# Fitting a minibinder to the helices and loops of a deazaflavin-dependent oxidoreductase

A surface that combines greasy helical side chains with exposed loop backbone poses two chemical problems at once. The nonpolar part needs a complementary shape, while the backbone needs hydrogen-bond partners to replace the water that binding removes. The target here, a nitroreductase family deazaflavin-dependent oxidoreductase, offered such a surface to an 86-residue minibinder. All structures and binding outcomes below were computed, and none was measured.

Target sequence: MPNYLKPPFVTSRIVNPLISTLRLAPVLGTRGRRSGEWRRVPVNVLELGDSIYLVAPRGYTHWARNLLANPEVELRRAGRTERFQAQPVPVEARLPLISAYLEKWGGNGGVKEQFGQLPDPADHPAFRLVRSP

Starting binder: SIEESAKKLAKALRDNGKPDLAREIERLLKSGDYIGAFKVLKKQVNKFVDQDDSPPEFEIFELFAELLREVAKFLLKIIREFFKKQ

A model of the two together, with the target as the first chain:
Amino acid sequence: MPNYLKPPFVTSRIVNPLISTLRLAPVLGTRGRRSGEWRRVPVNVLELGDSIYLVAPRGYTHWARNLLANPEVELRRAGRTERFQAQPVPVEARLPLISAYLEKWGGNGGVKEQFGQLPDPADHPAFRLVRSP
Amino acid sequence: SIEESAKKLAKALRDNGKPDLAREIERLLKSGDYIGAFKVLKKQVNKFVDQDDSPPEFEIFELFAELLREVAKFLLKIIREFFKKQ
């Protein structure tokens, strides 16, 4: 078989960002604390091992407070909706998650600043998503 | 299509008090500056992440995301066609 050369690395530098854009941010569904109605917000998820985590860079926003009141989760990714229960992560276990979140998402605008403005892990609710039977 | 998605987004932006952004996006697309349009749209989509959006604000997110996907698909198509000719 004759050898051939693949296109240069320039294609990878241009093409990969476009492909990753087609996989838009997942949409989190939570139950409203008072209404019980679904509320939807795009989020960056953190996948570590077999687990999916949520970390709130802006702190105790409505979606984080909704999950503390009602752990029911819908997560829409790539046209599919999956259901989970949100297990809160205790404060003492958050730092590895925050570090991993910053490593993956810290290049997105505002994320590093949000954690810099709220440096205490207690200000960043985090959740492990457990699949619903 | 880019044209259909851009019309829907521009109308929604004007209806929600953001006519300057609608004009900027329309200008970039009309001039063929698809890389510029991609950058503006990606910035706007990222602003919705981790926000407490109401349903009308979520609809605007969906329209931004739709146009961003169409622009990305178009850029990928051009790049693939360019490399087929090499």

In the starting model, the binder's helices 3 and 4 lay against a nonpolar stretch from target V15 to L22. The loop between those helices reached target P42, V43 and T61 to W63. Each step edited the best design so far, and only predicted improvements were carried forward. Residues belong to the binder unless labelled as the target's.

## Helix 4 and the central loop

Step 1. With E62->D + A65->W + I79->F in place, predicted binding fell. In helix 4, E62 had formed a salt bridge with target R76, I79 had touched target V15, and A65 had made no lasting contact. The variant could not be placed reliably, so any harm from the shorter acid or the added rings could not be traced.

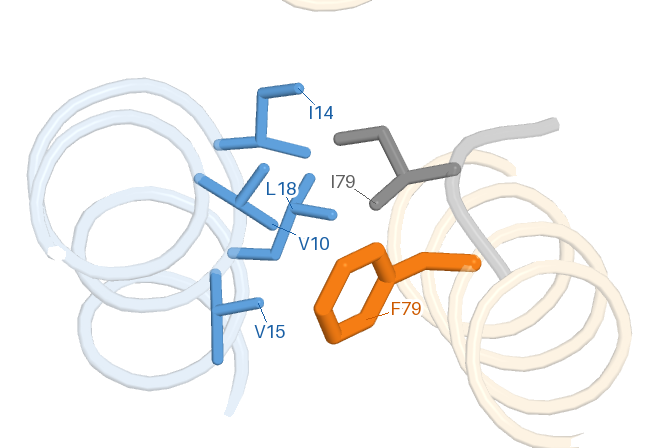
I79->F near target V10, I14, V15 and L18, with the old side chain gray, the new one orange and target residues blue. Only one of the repeated predictions is pictured each time, with dashes for its possible hydrogen bonds; the text goes by what most predictions agree on, which may be fewer bonds.

Step 2. Carrying V49->W, the binder was predicted to bind worse than the best design so far. The loop valine had rested against target V43, whereas the variant had no dependable binding geometry. A broad, rigid indole was probably hard to accommodate there.

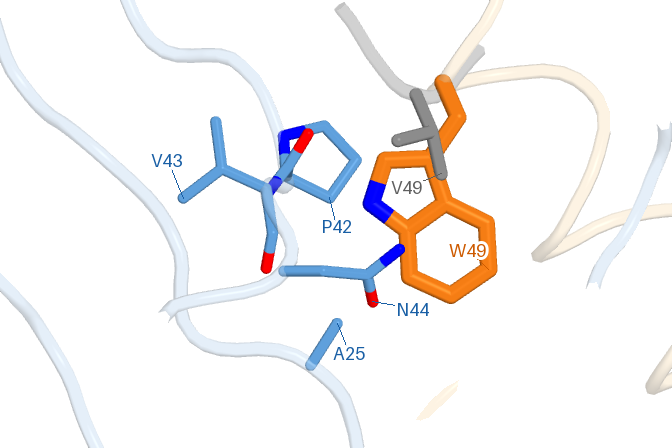
V49->W beside target A25, P42, V43 and N44.

Step 3. Once D50->N + Q51->L was introduced, the modelled binder became neither tighter nor weaker. In the loop, N50 preserved the aspartate's backbone hydrogen bond with target P42 and its contact with target P57, and added a hydrogen bond to target Y101. L51, like the glutamine, only grazed the target. The pair was not kept.

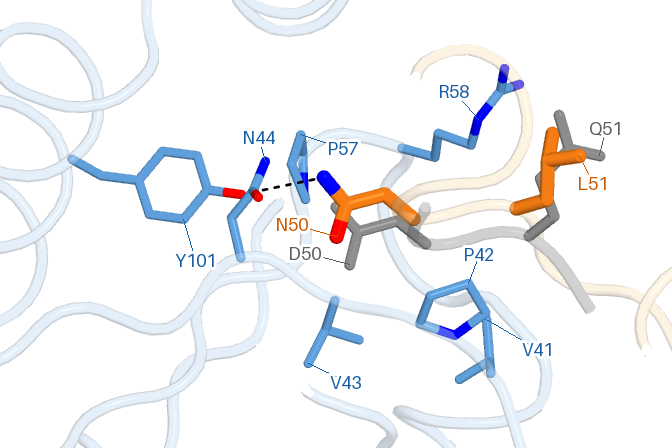
D50->N + Q51->L among target P42, P57, R58 and Y101.

Step 4. With E62->R + I79->L, the binder plausibly bound about the same, according to the prediction. Reversing the charge removed the salt bridge to target R76, while L79 shifted its contact from target V15 to I14. Unless the edits offset each other, that ion pair contributed little.

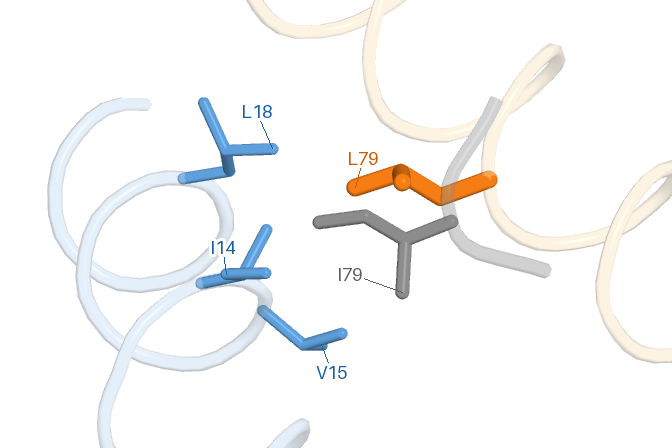
I79->L beside target I14, V15 and L18.

Step 5. As for D50->W + D52->Y + E62->Q + A65->M, the binder ended up with worse predicted binding and no trustworthy placement. D52 had hydrogen-bonded to the backbone of target H62 and W63, a role suited to a compact carboxylate. Replacing both loop aspartates with rings may have disrupted this polar fit, although helix 4 changed too.

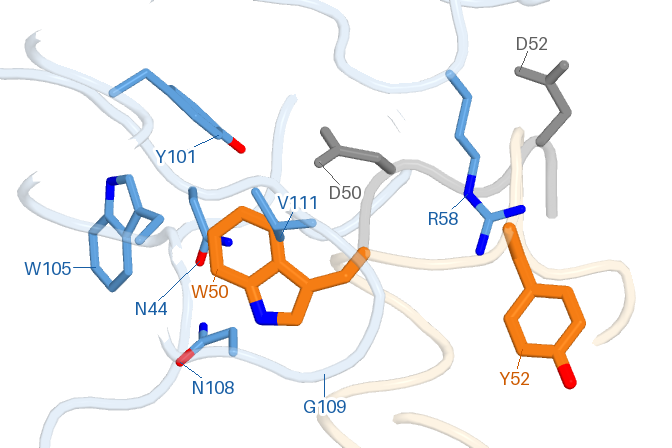
D50->W + D52->Y laid onto the earlier design's pose, near target N44, R58, Y101 and W105.

Step 6. The edits F48->W + F58->Y + L76->F diminished predicted binding. F48 in helix 3 had only skimmed the target. In helix 4, F58 had nestled against target V27, R40 and P42, and L76 against target V15, L18 and I19. All three grew, so crowding was possible, but no reliable complex emerged to show it.

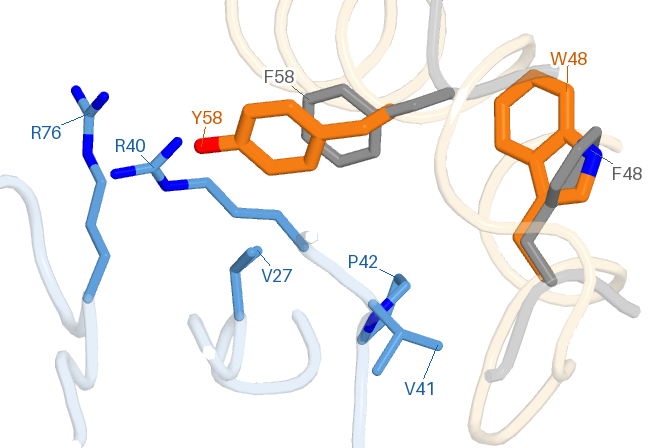
F58->Y and F48->W near target V27, R40, P42 and R76.

## Helix 3 and the adjoining loop

Step 7. With I35->Y + F48->R in place, predicted binding rose, and both helix 3 edits were kept. Position 35 stayed clear of the target, and R48 merely brushed target P42, much as the phenylalanine had. Nearby Q51 settled against target R58, but the edited residues' own contacts did not explain the gain.

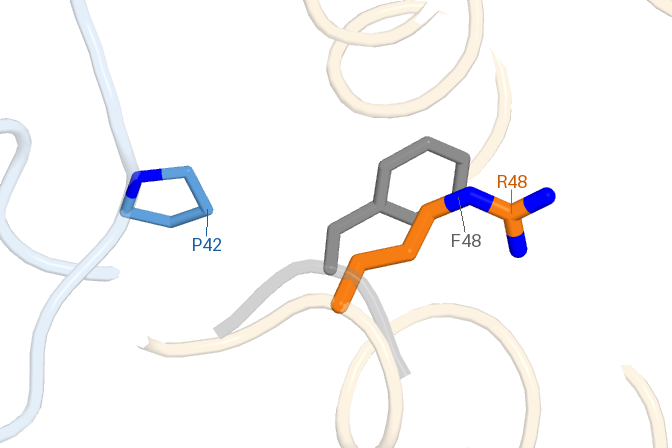
F48->R beside target P42.

Step 8. Carrying Q51->A, the binder was predicted to bind better, and the edit was retained. Alanine still touched target R58, while the backbone of V49 gained a hydrogen bond to target R58 and that of D50 gained one to target W63. Trimming the side chain probably let the loop seat more closely.

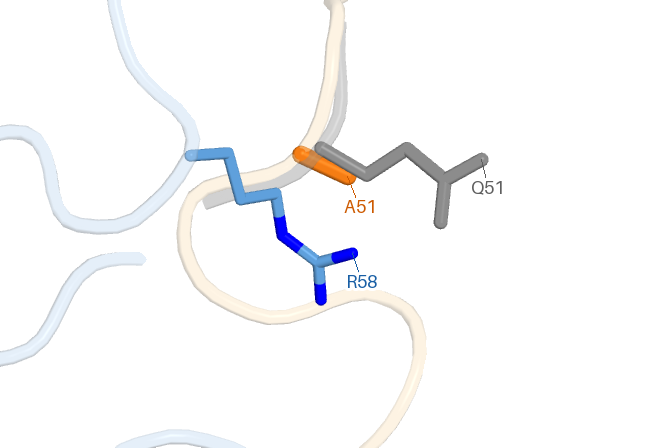
Q51->A beside target R58.

Step 9. Once K7->P + F38->W + D50->N + D53->L was introduced, the binder became tighter in the prediction, and all four edits went forward. W38 in helix 3 kept the phenylalanine's contact with target L18, reached target P17 and hydrogen-bonded to target T21, using an indole NH that phenylalanine lacks. N50 retained the aspartate's hydrogen bonds, which by then included one to target Y101. L53 exchanged contacts with target R39, V41 and N66 for nonpolar packing on target P42. P7 in helix 1 made no contact. No single edit could be credited.

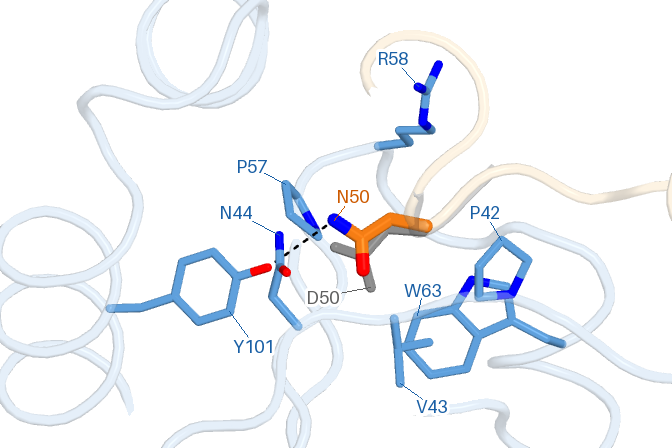
D50->N among target P42, P57, W63 and Y101.

Step 10. With V49->Y + N50->W, the model suggested far worse binding and gave no credible arrangement of the complex. The original residues had tied the loop to target P42, R58, W63 and Y101. As in steps 2 and 5, large rings at these positions may have kept the loop backbone from its partners.

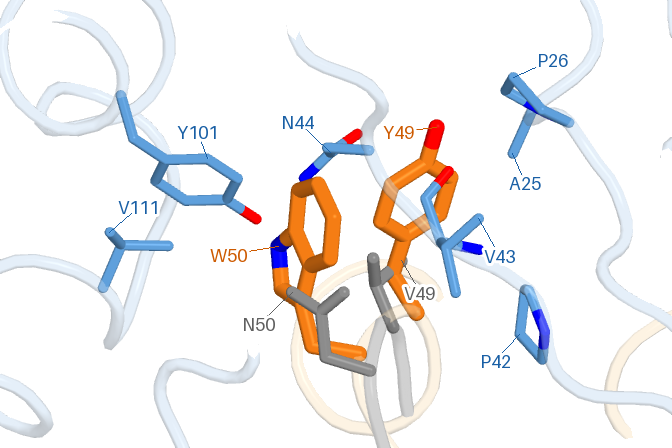
N50->W and V49->Y laid onto the earlier design's pose, near target A25, P42, V43 and Y101.

## Loop contacts and the face of helix 4

Step 11. As for V49->T + F61->I + K73->D + F82->N, the binder ended up with far worse predicted binding. T49 kept its backbone hydrogen bond but placed a hydroxyl beside nonpolar target P42 and V43. In helix 4, I61 still touched target P42, the short D73 nearly lost the lysine's contact with target L22, and position 82 remained out of contact. Poorer nonpolar packing was a possible cause, though these modest changes hardly explained so large a loss.

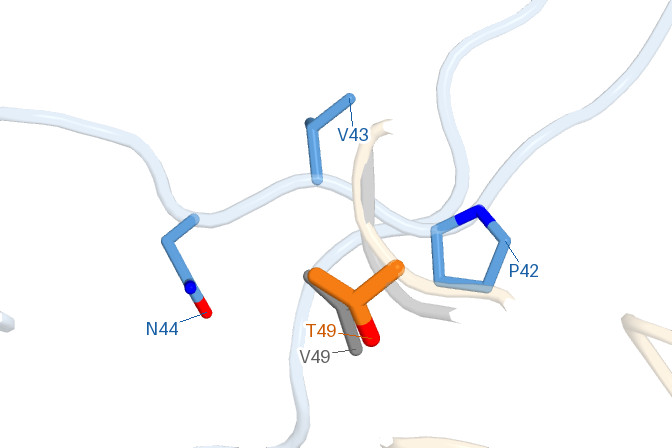
V49->T beside target P42, V43 and N44.

Step 12. The edits N46->K + K73->R + I79->L left predicted binding essentially unaffected and were not kept. K46 in helix 3 lost the asparagine's glancing contacts, and L79 met the target helix only lightly. R73 lay against target L22 as lysine had, presumably because both have long aliphatic stems.

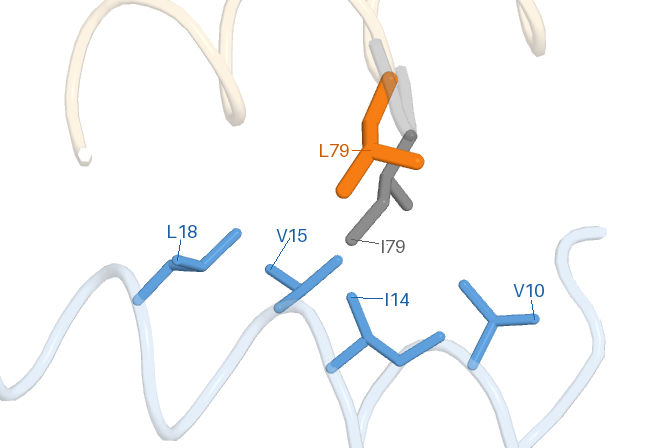
I79->L near target V10, I14, V15 and L18.

Step 13. With N50->G + A51->E + I60->V + F61->W in place, predicted binding fell. E51 gained a salt bridge with target R58, W61 spread from target P42 onto A25 and V27, and position 60 stayed out of contact. G50, however, kept only the backbone bond to target P42, losing target P57, W63 and Y101. That loss, perhaps compounded by glycine's flexibility, may have outweighed the additions.

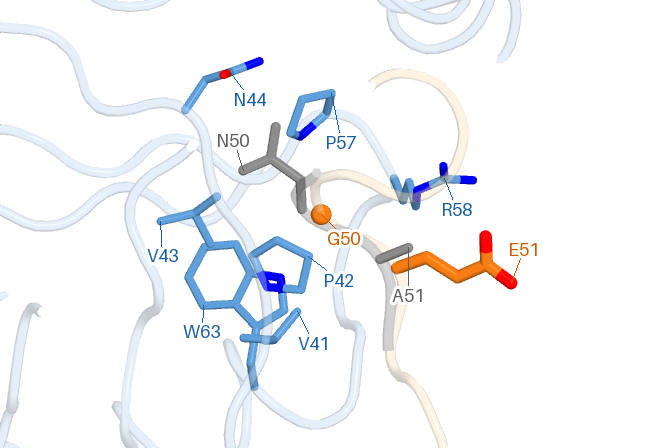
N50->G + A51->E among target P42, P57, R58 and W63.

Step 14. Carrying N50->Q + L75->Y, the binder was predicted to bind far worse. The longer amide reached the backbone of target N44 and V55, but the hydrogen bonds to target W63 and Y101 disappeared. Y75 in helix 4 still touched target L18, bringing a bulkier, more polar group to a greasy surface. Either edit could have been responsible.

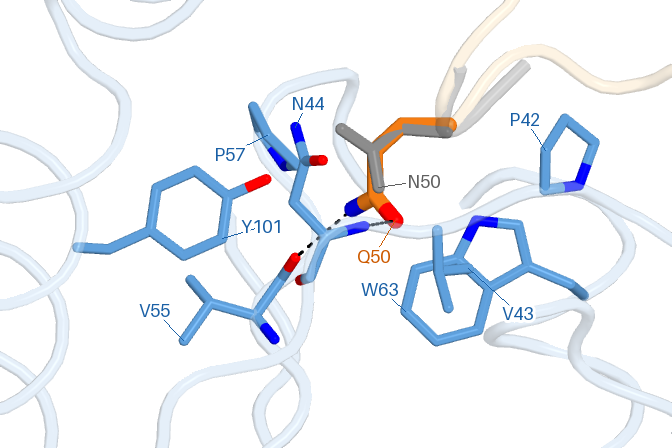
N50->Q among target N44, V55, W63 and Y101.

## The loop and its flanking helices

Step 15. Once N46->D + V49->M was introduced, the modelled binder became tighter, and both edits were kept. D46 turned a glancing contact with target G109 into a hydrogen bond to its backbone. M49 extended from target V43 onto A25 and P42, and N50 gained a hydrogen bond to the backbone of target N44. Flexible methionine may have filled space that rigid rings could not, although its contribution was not isolated.

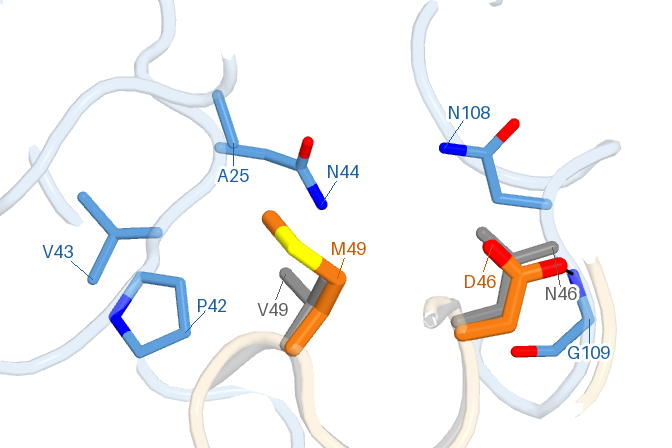
V49->M and N46->D near target A25, P42, V43 and G109.

Step 16. With R23->D + S31->A + L68->A, the binder plausibly bound better, according to the prediction, and the edits went forward. Neither helix 2 position touched the target. In helix 4, A68 gave up most of the leucine's contact with target T21. Meanwhile V45 met target L24, F61 reached target A25, and R69 traded packing on target L24 for a hydrogen bond to its backbone. Removing bulk may have let the helices settle.

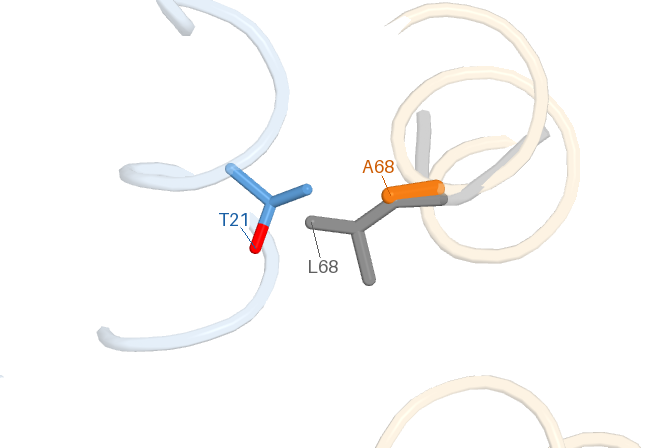
L68->A beside target T21.

Step 17. As for D52->E + F61->W, the binder ended up with worse predicted binding. The longer acid lost the hydrogen bonds to the backbone of target H62 and W63, and interactions with target L24 and G109 also lapsed. W61 again reached target V27. Glutamate probably overshot its partners, though tryptophan, present in step 13 as well, could have shared the blame.

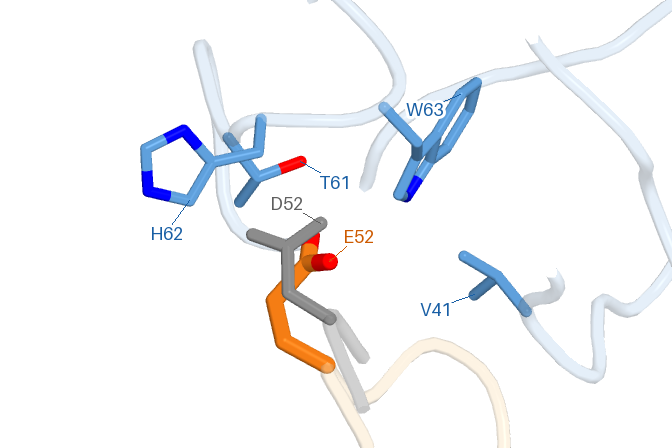
D52->E near target V41, T61, H62 and W63.

Step 18. The edit W38->L diminished predicted binding. Leucine lost the contact with target P17 and the hydrogen bond to target T21, and only grazed target L18. K42 picked up a hydrogen bond to target T21, apparently without compensating. This single edit suggested that the indole's breadth, its NH or both mattered.

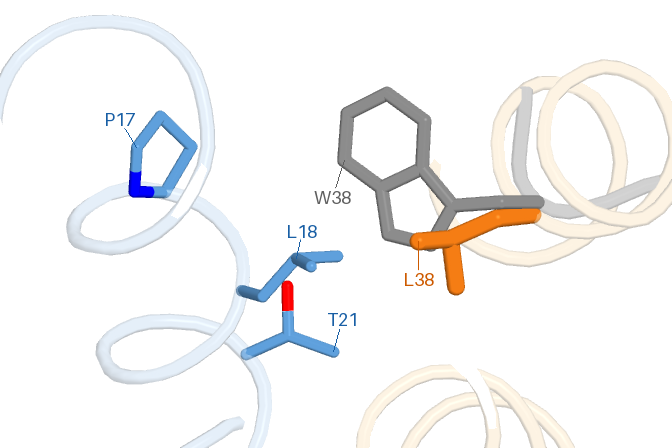
W38->L beside target P17, L18 and T21.

Step 19. With V45->M + D52->M + F58->Y + L76->F in place, predicted binding fell sharply. M45 lost target L24, Y58 lost target P42, and F76 lost target L18 and L22. M52 touched target H62 and W63, but its side chain could not replace the aspartate's hydrogen bonds, and N50 let go of target N44 and Y101. The damage was too widespread to assign to one edit.

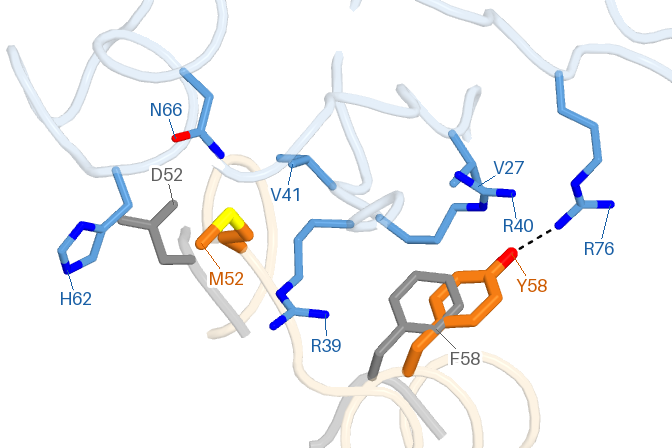
D52->M + F58->Y near target V27, R40, V41 and H62.

## What the predictions favor at this site

The best design overall came from step 16 and combined the edits of steps 7, 8, 9, 15 and 16. Its modelled interface was confident, and its predicted binding was far better than that of the start.

Final binder: SIEESAPKLAKALRDNGKPDLADEIERLLKAGDYYGAWKVLKKQVDKRMNADLSPPEFEIFELFAELAREVAKFLLKIIREFFKKQ

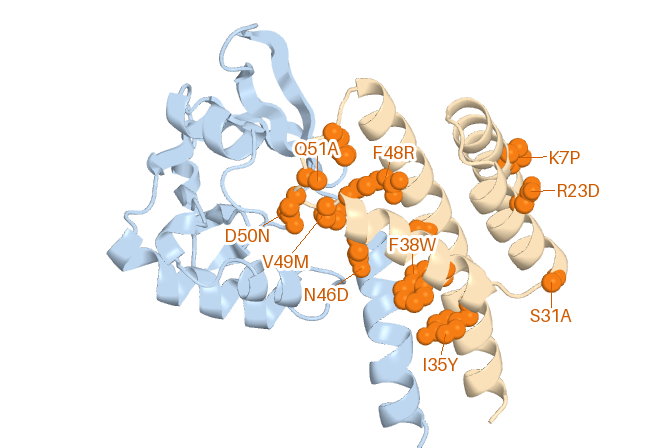
The whole final complex, with the target pale blue, the binder pale orange and side chains that differ from the start as orange spheres.

Along the target's nonpolar helix, the predictions favored tryptophan at binder position 38, facing target P17, L18 and T21. The best design also kept aliphatic L75, L76 and I79 there, with a small A68 and a long side chain at 73 against target L22. F58 and F61 covered the patch around target P42.

In the loop, the predictions favored precise size: flexible, nonpolar methionine at 49, a short amide or acid at 50, alanine at 51 and aspartate at 52. This arrangement supported hydrogen bonds to target P42, N44, R58, H62, W63 and Y101, while D46 engaged the backbone of target G109. Salt bridges appeared less decisive.

The changes to avoid were large rings at 49 or 50, longer side chains at 50 or 52, glycine at 50 and leucine at 38. Only the edits at 49 and 38 were tested alone, so the other warnings remained inferences from combined edits.